Scientist: The target is a phage protein from Bacteroidota, possibly a single domain of it: MAVKYSKQYLHKLEDLMAETDYILRYEKGNFQSGYCILNSKKVAIVNKYFTHEGKINALIDILKSIEIDREKLSPKNKILFTELSQTDLKI

The starting minibinder is: DNPENSINIFVFFEEDYIEVIIMASKFKVKRTYNRLKDIVEKYPGAEAEDSPRMILIEMPKDDLDLLRKIVRVVKEEMQ

This is the structural model for those sequences.
């Protein structure tokens, strides 16, 4: 659905990431996006050259894979995170 | 180049430490991390961790010898 892969949805996912402890960086290169934890530092890297759709998919994959403190999320973002966590798209 | 066959390195010089981020395919991450882990262990204060598509390394800002070794390993893995 076109609205699902909109710039507005990308911004919603970015807002959700911003409420986590993860530092999200957009970097240029030839790579698939990912995340890592070292000494409680949490870093996620998304490929800046991806389309909005590619960035959305990368953020969804990251958000479904990480553990976050749901108590720190705004009510809106709790709902969004729950929706993402209930989607069974593990691949 | 195919992202699955590529390896990218990003070096950030922070106030008190150097942060190195390596992005690669799952296979290349595991192979590269296995080499880097042995090297990083020899440097007090340096630490490395991997995940499916990323290696994250942090080191004291004056460990430039370690940084050169990391870059060398990455360049070899880019071949």
């Amino acid at each position: 659905m076109a609205v699902k892969y909109s710039k507005q949805y990308l911004h919603k996912l970015e807002d959700l990431m911003a409420e986590t402890d993860y530092i999200l960086r957009y970097e240029k290169g030839n790579f698939q996006s990912g995340y890592c934890i070292l000494n409680s530092k949490k870093v996620a890297i998304v490929n800046k050259y991806f389309t909005h759709e590619g960035k959305i998919n990368a953020l969804i994959d990251i958000l479904k894979s990480i553990e976050i403190d749901r108590e720190k999320l705004s009510p809106k973002n709790k709902i969004l995170f729950t929706e993402l966590s209930q989607t069974d798209l593990k691949i | 180049d195919n992202p699955e066959n590529s390896i990218n390195i990003f070096v950030f010089f922070e106030e008190d430490y150097i942060e190195v981020i390596i992005m690669a395919s799952k296979f290349k991450v595991k192979r590269t991390y296995n080499r880097l882990k042995d090297i990083v262990e020899k440097y007090p204060g340096a630490e490395a961790e991997d995940s499916p598509r990323m290696i994250l390394i942090e080191m004291p800002k004056d460990d430039l010898d370690l940084l050169r070794k990391i870059v060398r390993v990455v360049k070899e893995e880019m071949q």

Colleague: Every structure and every effect on binding here is a computational prediction, not a measurement.

Scientist: Does swapping in E19D, R53Y and L56Y on the binder weaken binding?

Colleague: Yes, it is predicted to. E19 forms salt bridges with target R25 and K41, R53 rests on target Q32, and L56 covers target C36 and L38. The variant has no reliable pose, so its contacts are unknown. Aspartate may fall short of the positive charges, or tyrosine may crowd the patch that leucine fits.

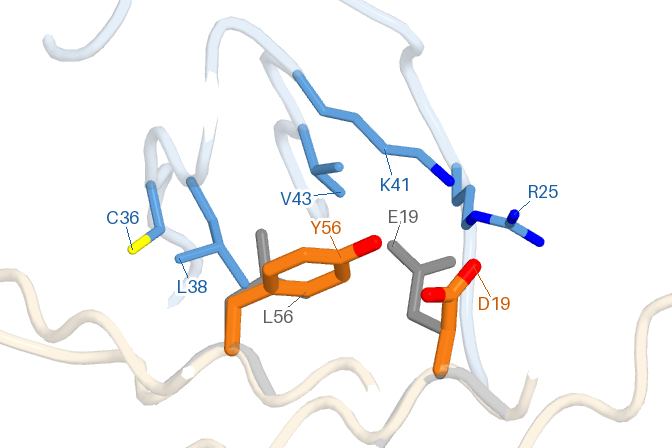
L56Y and E19D are laid onto the earlier pose, with old side chains gray, new ones orange, and target R25, C36, L38 and K41 blue. Here and below, any dashes link polar atoms that lie close in one sampled model; the text goes by what most predictions agree on, which may be fewer bonds.

Scientist: True or false: E49Q, M54H and I57F would cost the binder some binding.

Colleague: True, the predicted loss is large, with no dependable placement. E49 lies against target C36 and L38, and I57 only grazes that leucine. M54, on strand 4, meets target Y35, C36 and I45, a largely hydrophobic surface that may suit polar histidine poorly.

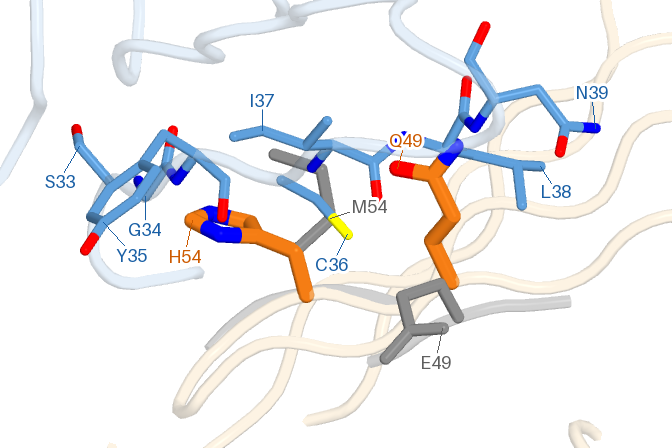
M54H and E49Q are overlaid on the earlier pose beside target Y35, C36 and L38.

Scientist: Estimate whether P3F, L56M and R68K improve, impair or maintain binding.

Colleague: They likely improve it, and this variant becomes the baseline. In its loop, F3 keeps proline's contacts with target F31 and Q32 and adds target N30 and F50. M56 retains target C36 and L38 and reaches V43, which binder M54 now touches too. Position 68, on helix 2, makes no lasting contact either way. Fuller hydrophobic packing plausibly explains the gain, though no swap is isolated.

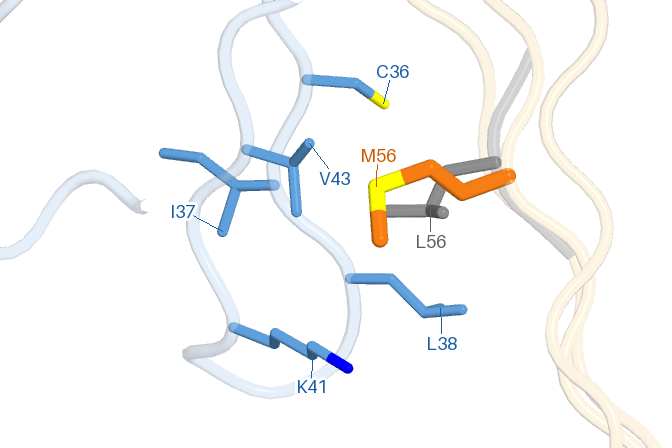
L56M is shown with target C36, I37, L38 and V43.

Scientist: Would the F3E, T32I and M54S variant hurt the binder's grip?

Colleague: Yes, the predicted grip is far weaker, and the pose is uncertain. T32, on helix 1, has no stable target contact. The likelier causes are a charge replacing the ring beside target F31 and F50, and a small serine replacing the methionine that reaches target V43 and I45.

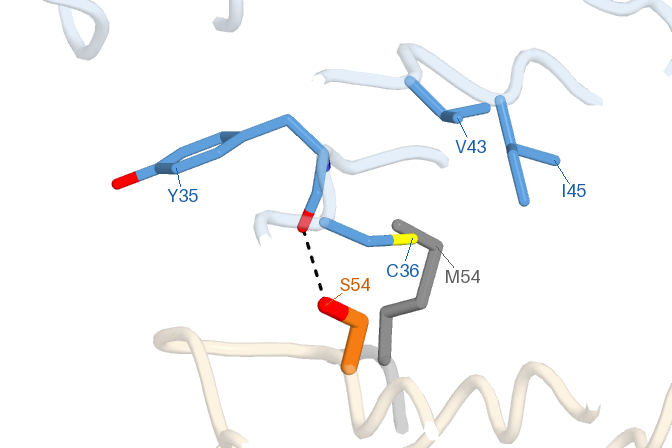
M54S is shown with target Y35, C36, V43 and I45.

Scientist: In the model, do I9P and E47N tighten or loosen the complex?

Colleague: They loosen the modelled complex greatly, leaving no trustworthy pose. E47 hydrogen-bonds to target N39 in the baseline. I9 has no steady target partner, but proline lacks a backbone amide hydrogen and could disrupt strand 1, which carries the binder's contacting residues N8 and F10.

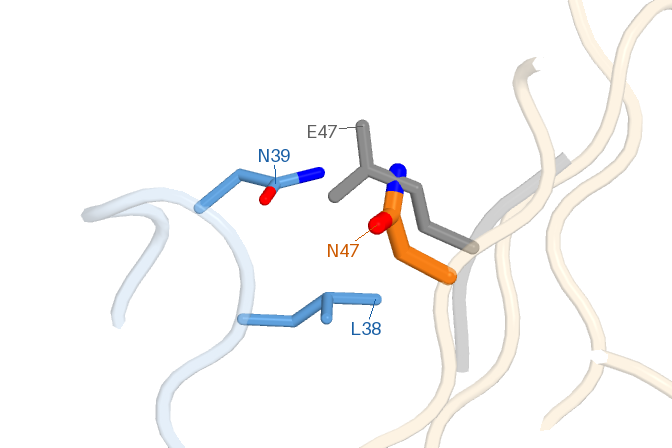
E47N appears beside target L38 and N39.

Scientist: Do F10A and E47D weaken binding?

Colleague: Yes, severely in the prediction, and the binder cannot be placed with confidence. F10 lies across target E27, K28 and F31, a span that alanine's methyl group is unlikely to cover. The shorter D47 might also miss target N39.

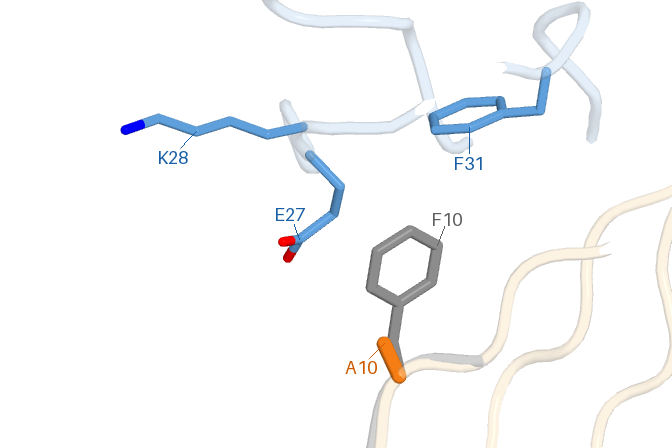
F10A is laid onto the earlier pose near target E27, K28 and F31.

Scientist: True or false: I21L with E47N would cost some binding.

Colleague: True, predicted binding falls. On strand 2, L21 still touches target I45, while N47 on strand 3 trades the hydrogen bond to target N39 for contact with target L38. Binder F10 loses target K28 and binder M54 loses target V43, although binder M56 gains target I37. Altered branching at 21 or the missing hydrogen bond could be responsible.

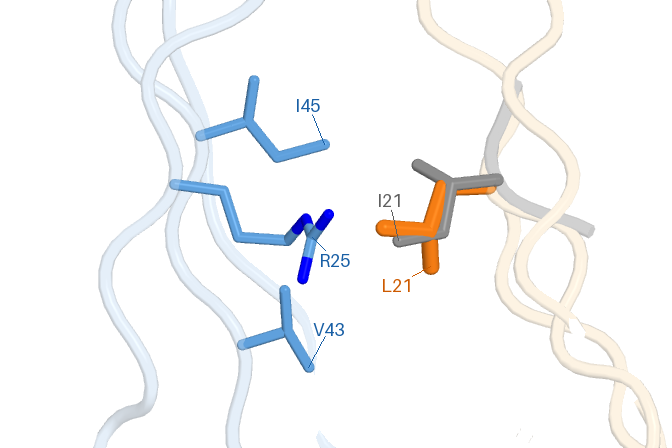
I21L is shown with target R25, V43 and I45.

Scientist: What is your estimate for Y17E with E19V: improved, impaired or maintained binding?

Colleague: Likely maintained, so the baseline stays. V19 still touches target K41 but gives up the salt bridge. In the nearby loop, E17 replaces tyrosine's hydrogen bond to that lysine with a salt bridge, and binder E14 forms another. The lysine seems able to take its acidic partners from several positions.

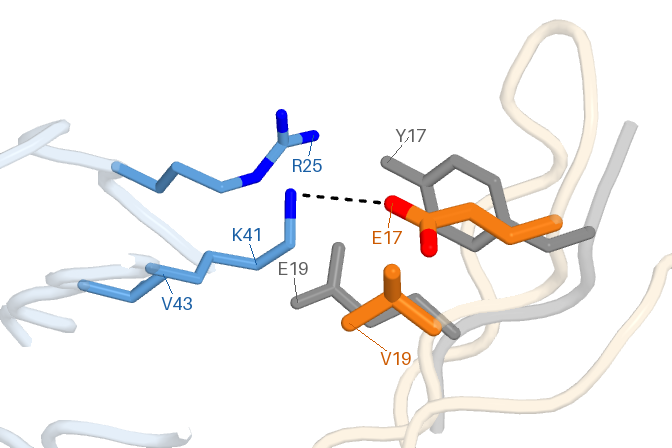
E19V and Y17E appear with target R25, K41 and V43.

Scientist: Would F10Y, E47T and M56E hurt the binder's hold?

Colleague: Yes, a much weaker hold is expected, with no clear pose. M56E puts a charge where methionine covers target C36, L38 and V43, and burying a carboxylate there is probably costly. The other swaps could also disturb the ring's fit at target F31 and the hydrogen bond to target N39.

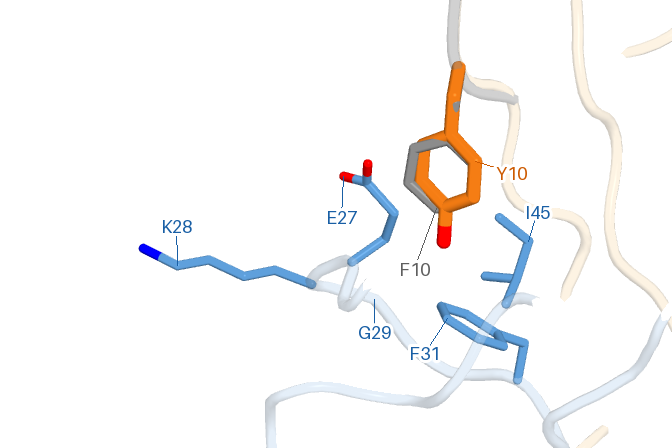
F10Y is overlaid on the earlier pose beside target E27, K28 and F31.

Scientist: Do M23E and I57M tighten or loosen the computed complex?

Colleague: The computed complex is far looser, and the binder adopts a different pose. M23, on strand 2, nestles against target F31, S33 and I45, whereas E23 has no lasting contact. Position 57 loses its faint touch on target L38. I infer that methionine's mostly nonpolar site accommodates a charge badly.

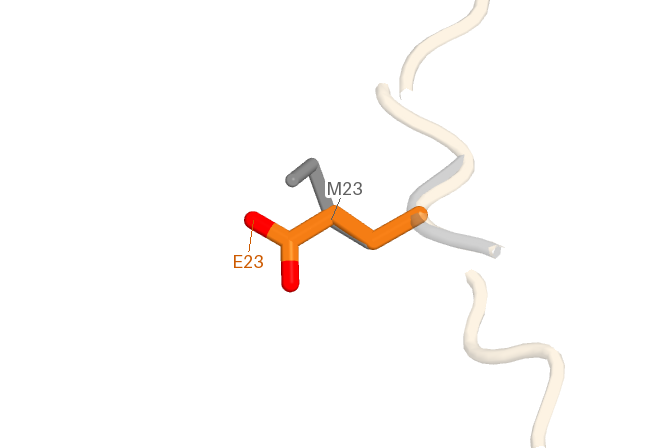
M23E is shown with the old binder laid onto the new pose.

Scientist: Does F3Y with D50L weaken binding?

Colleague: Yes, according to the prediction. Y3 meets the same target residues as phenylalanine, N30, F31, Q32 and F50, and position 50 on binder strand 3 only brushes target C36 before and after. Binder M54 loses target V43, but otherwise the contacts explain little.

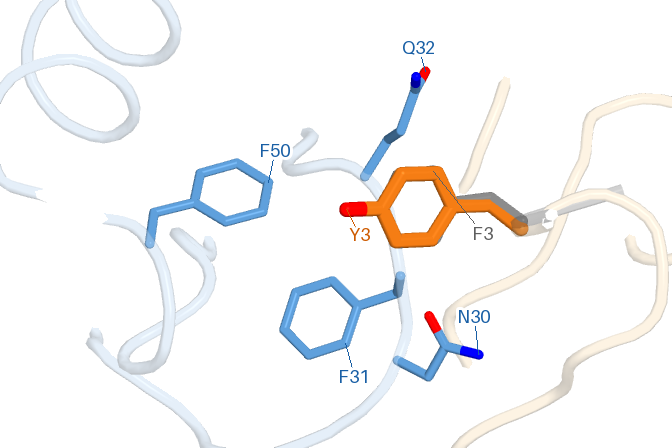
F3Y is shown with target N30, F31, Q32 and F50.

Scientist: True or false: S6D, M23L and R53N would cost binding.

Colleague: True, much of the predicted binding goes, and the pose is unresolved. Loop residue S6 hydrogen-bonds to the backbone of target N30, a role aspartate may not fill. Leucine is hydrophobic but may fit between target F31 and I45 less well than flexible methionine, and the shorter N53 might miss target Q32.

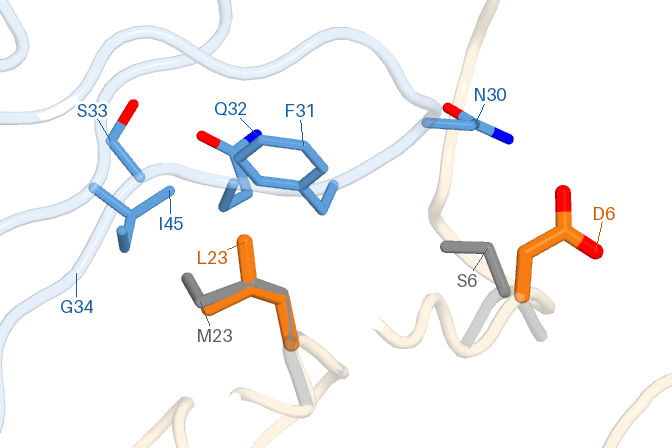
M23L and S6D are laid onto the earlier pose near target N30, F31, S33 and I45.

Scientist: Estimate whether N8M, F10Y and I57L improve, impair or maintain binding.

Colleague: They likely impair it greatly. M8 touches target G29 and F31 but loses asparagine's hydrogen bond to the target N30 backbone. Y10 keeps target E27 and F31 and hydrogen-bonds to the target K28 backbone, binder E19 gains a salt bridge to target R25, and position 57 remains peripheral. The new bonds may not repay the lost one, or tyrosine's hydroxyl may strain the fit.

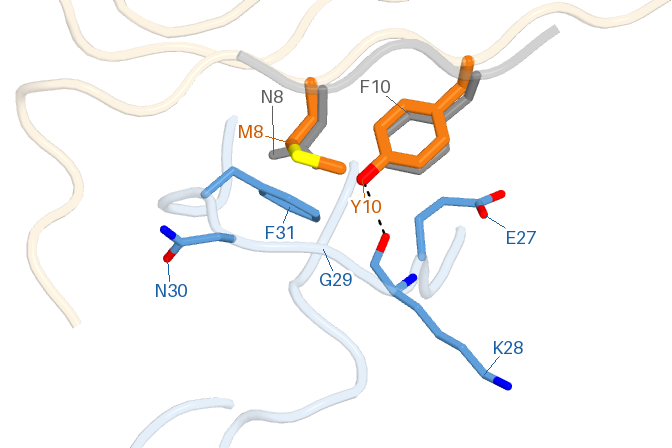
F10Y and N8M appear with target E27, K28, G29, N30 and F31.

Scientist: Would the M54F and I57P variant hurt the grip?

Colleague: Yes, the modelled grip weakens sharply, and no convincing pose emerges. Both swaps lie on strand 4. A rigid ring may not fit methionine's space among target Y35, C36, V43 and I45. I57 hardly reaches the target, but proline there could distort the strand.

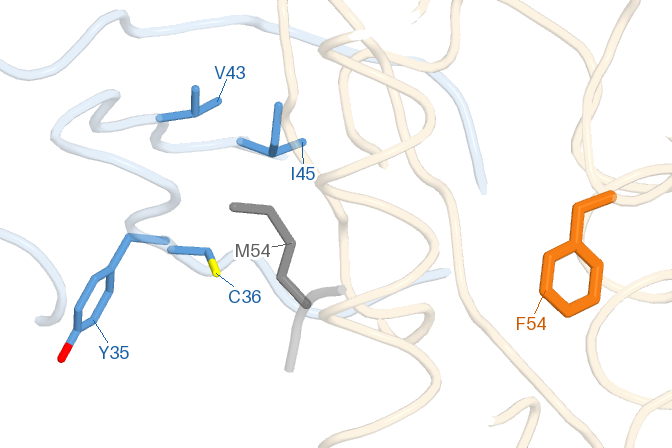
M54F is overlaid on the earlier pose among target Y35, C36, V43 and I45.

Scientist: In the model, do F3L, N8T and Y17W tighten or loosen the complex?

Colleague: They loosen the modelled complex. L3 keeps the ring's partners and T8 preserves the hydrogen bond to the target N30 backbone, but W17 loses the bond to target K41. Packing against target K28, C36 and V43 thins, despite new contacts with target R25 and G34. The lost bond or the smaller side chain at 3 may contribute.

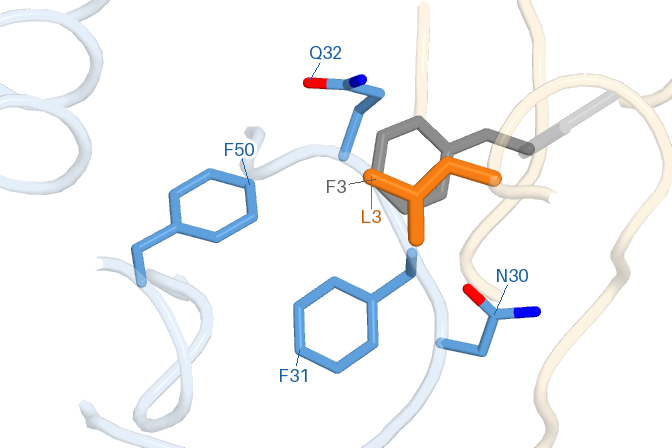
F3L is shown with target N30, F31, Q32 and F50.

Scientist: Do F3Y, E19M and A48S weaken binding?

Colleague: No, they are predicted to strengthen it, and all three enter the baseline. Y3 keeps the same partners. M19 gives up the salt bridge to target K41 and only skims that lysine and target L38, while position 48 still just grazes the leucine. Binder Y17 now rests against target K41 instead of hydrogen-bonding, and binder M56 gains target I37. These contacts don't clearly explain the gain, and since F3Y also appears in a poorer variant, tyrosine cannot simply take the credit.

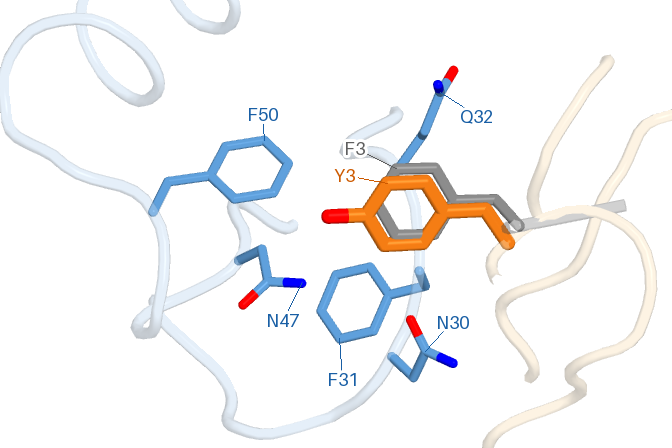
F3Y appears among target N30, F31, Q32, N47 and F50.

Scientist: True or false: Y3F with E49A would cost some binding.

Colleague: False; predicted binding rises, making this the baseline. F3 touches the same target residues as tyrosine. On strand 3, A49 lets go of target C36 but keeps target L38. Removing a charge beside that hydrophobic patch may help, though its effect cannot be separated from dropping the hydroxyl at 3.

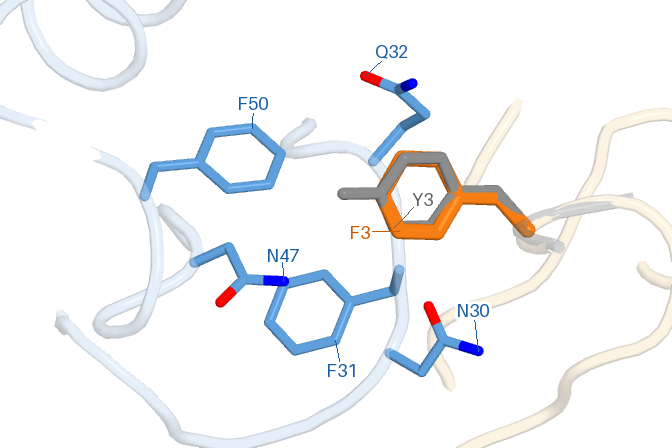
Y3F appears among target N30, F31, Q32, N47 and F50.

Scientist: Would you estimate that M23I, E47A and I57T improve, impair or maintain binding?

Colleague: They likely impair it badly. I23 retains target F31 and I45 but loses target S33, and binder S51 stops packing against target C36. Positions 47 and 57 scarcely touch the target either way. Branched isoleucine may lack methionine's reach, or the other swaps may unsettle the binder's own strands.

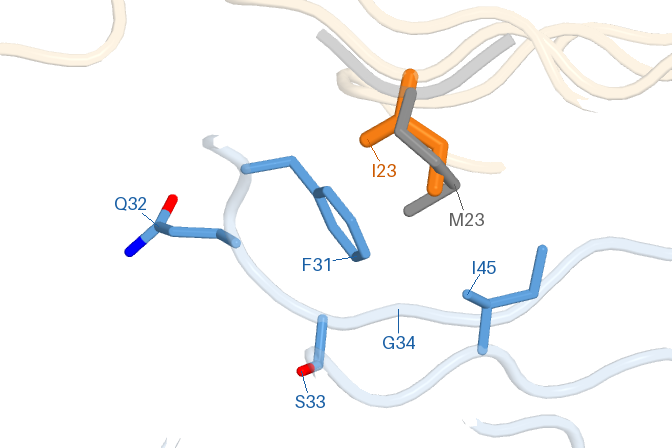
M23I is shown with target F31, S33 and I45.

Scientist: Which design ranks best overall?

Colleague: The baseline reached with Y3F and E49A, which is predicted to bind far better than the start and has a confidently modelled interface. Relative to the start it carries P3F, E19M, A48S, E49A, L56M and R68K: DNFENSINIFVFFEEDYIMVIIMASKFKVKRTYNRLKDIVEKYPGAESADSPRMIMIEMPKDDLDLLKKIVRVVKEEMQ

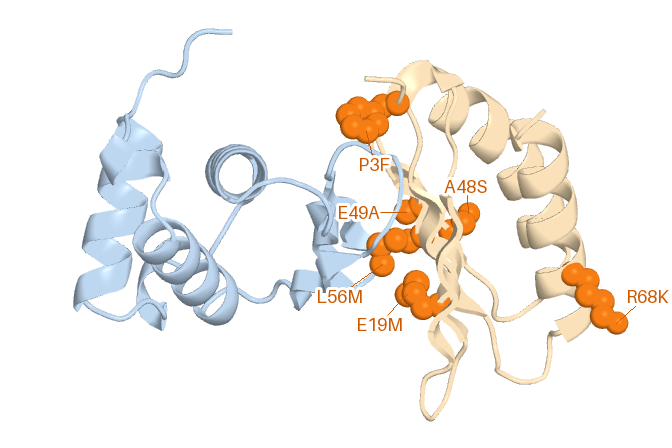
The whole final complex shows the target in pale blue and the binder in pale orange, with side chains that differ from the start as orange spheres.

Scientist: What does this target want from a binder?

Colleague: The predictions favor well-fitted hydrophobic cover. On the binder, that means phenylalanine at 3 against target F31 and F50, with tyrosine also workable, and phenylalanine at 10 against target E27 and F31. Binder I21 meets target V43 and I45. Flexible methionines suit position 23, beside target F31, S33 and I45, and positions 54 and 56, across target Y35 to L38 and V43.

Polar groups surround this packing. Binder S6 and N8 hydrogen-bond to the target N30 backbone and binder S51 to the target Y35 backbone, while binder E14 and E58 pair with target R25 and K41, respectively. Binder positions 19 and 49 can do without their acids.

Because the swaps come in groups, each single preference is an inference. Still, the predictions favor avoiding charged or polar replacements for the methionines at 23, 54 and 56, a charge at 3, a small side chain or added hydroxyl at 10, and proline within strands. Even hydrophobic substitutes at 21, 23 and 54 appear only in poorer variants, so shape seems to matter along with hydrophobicity.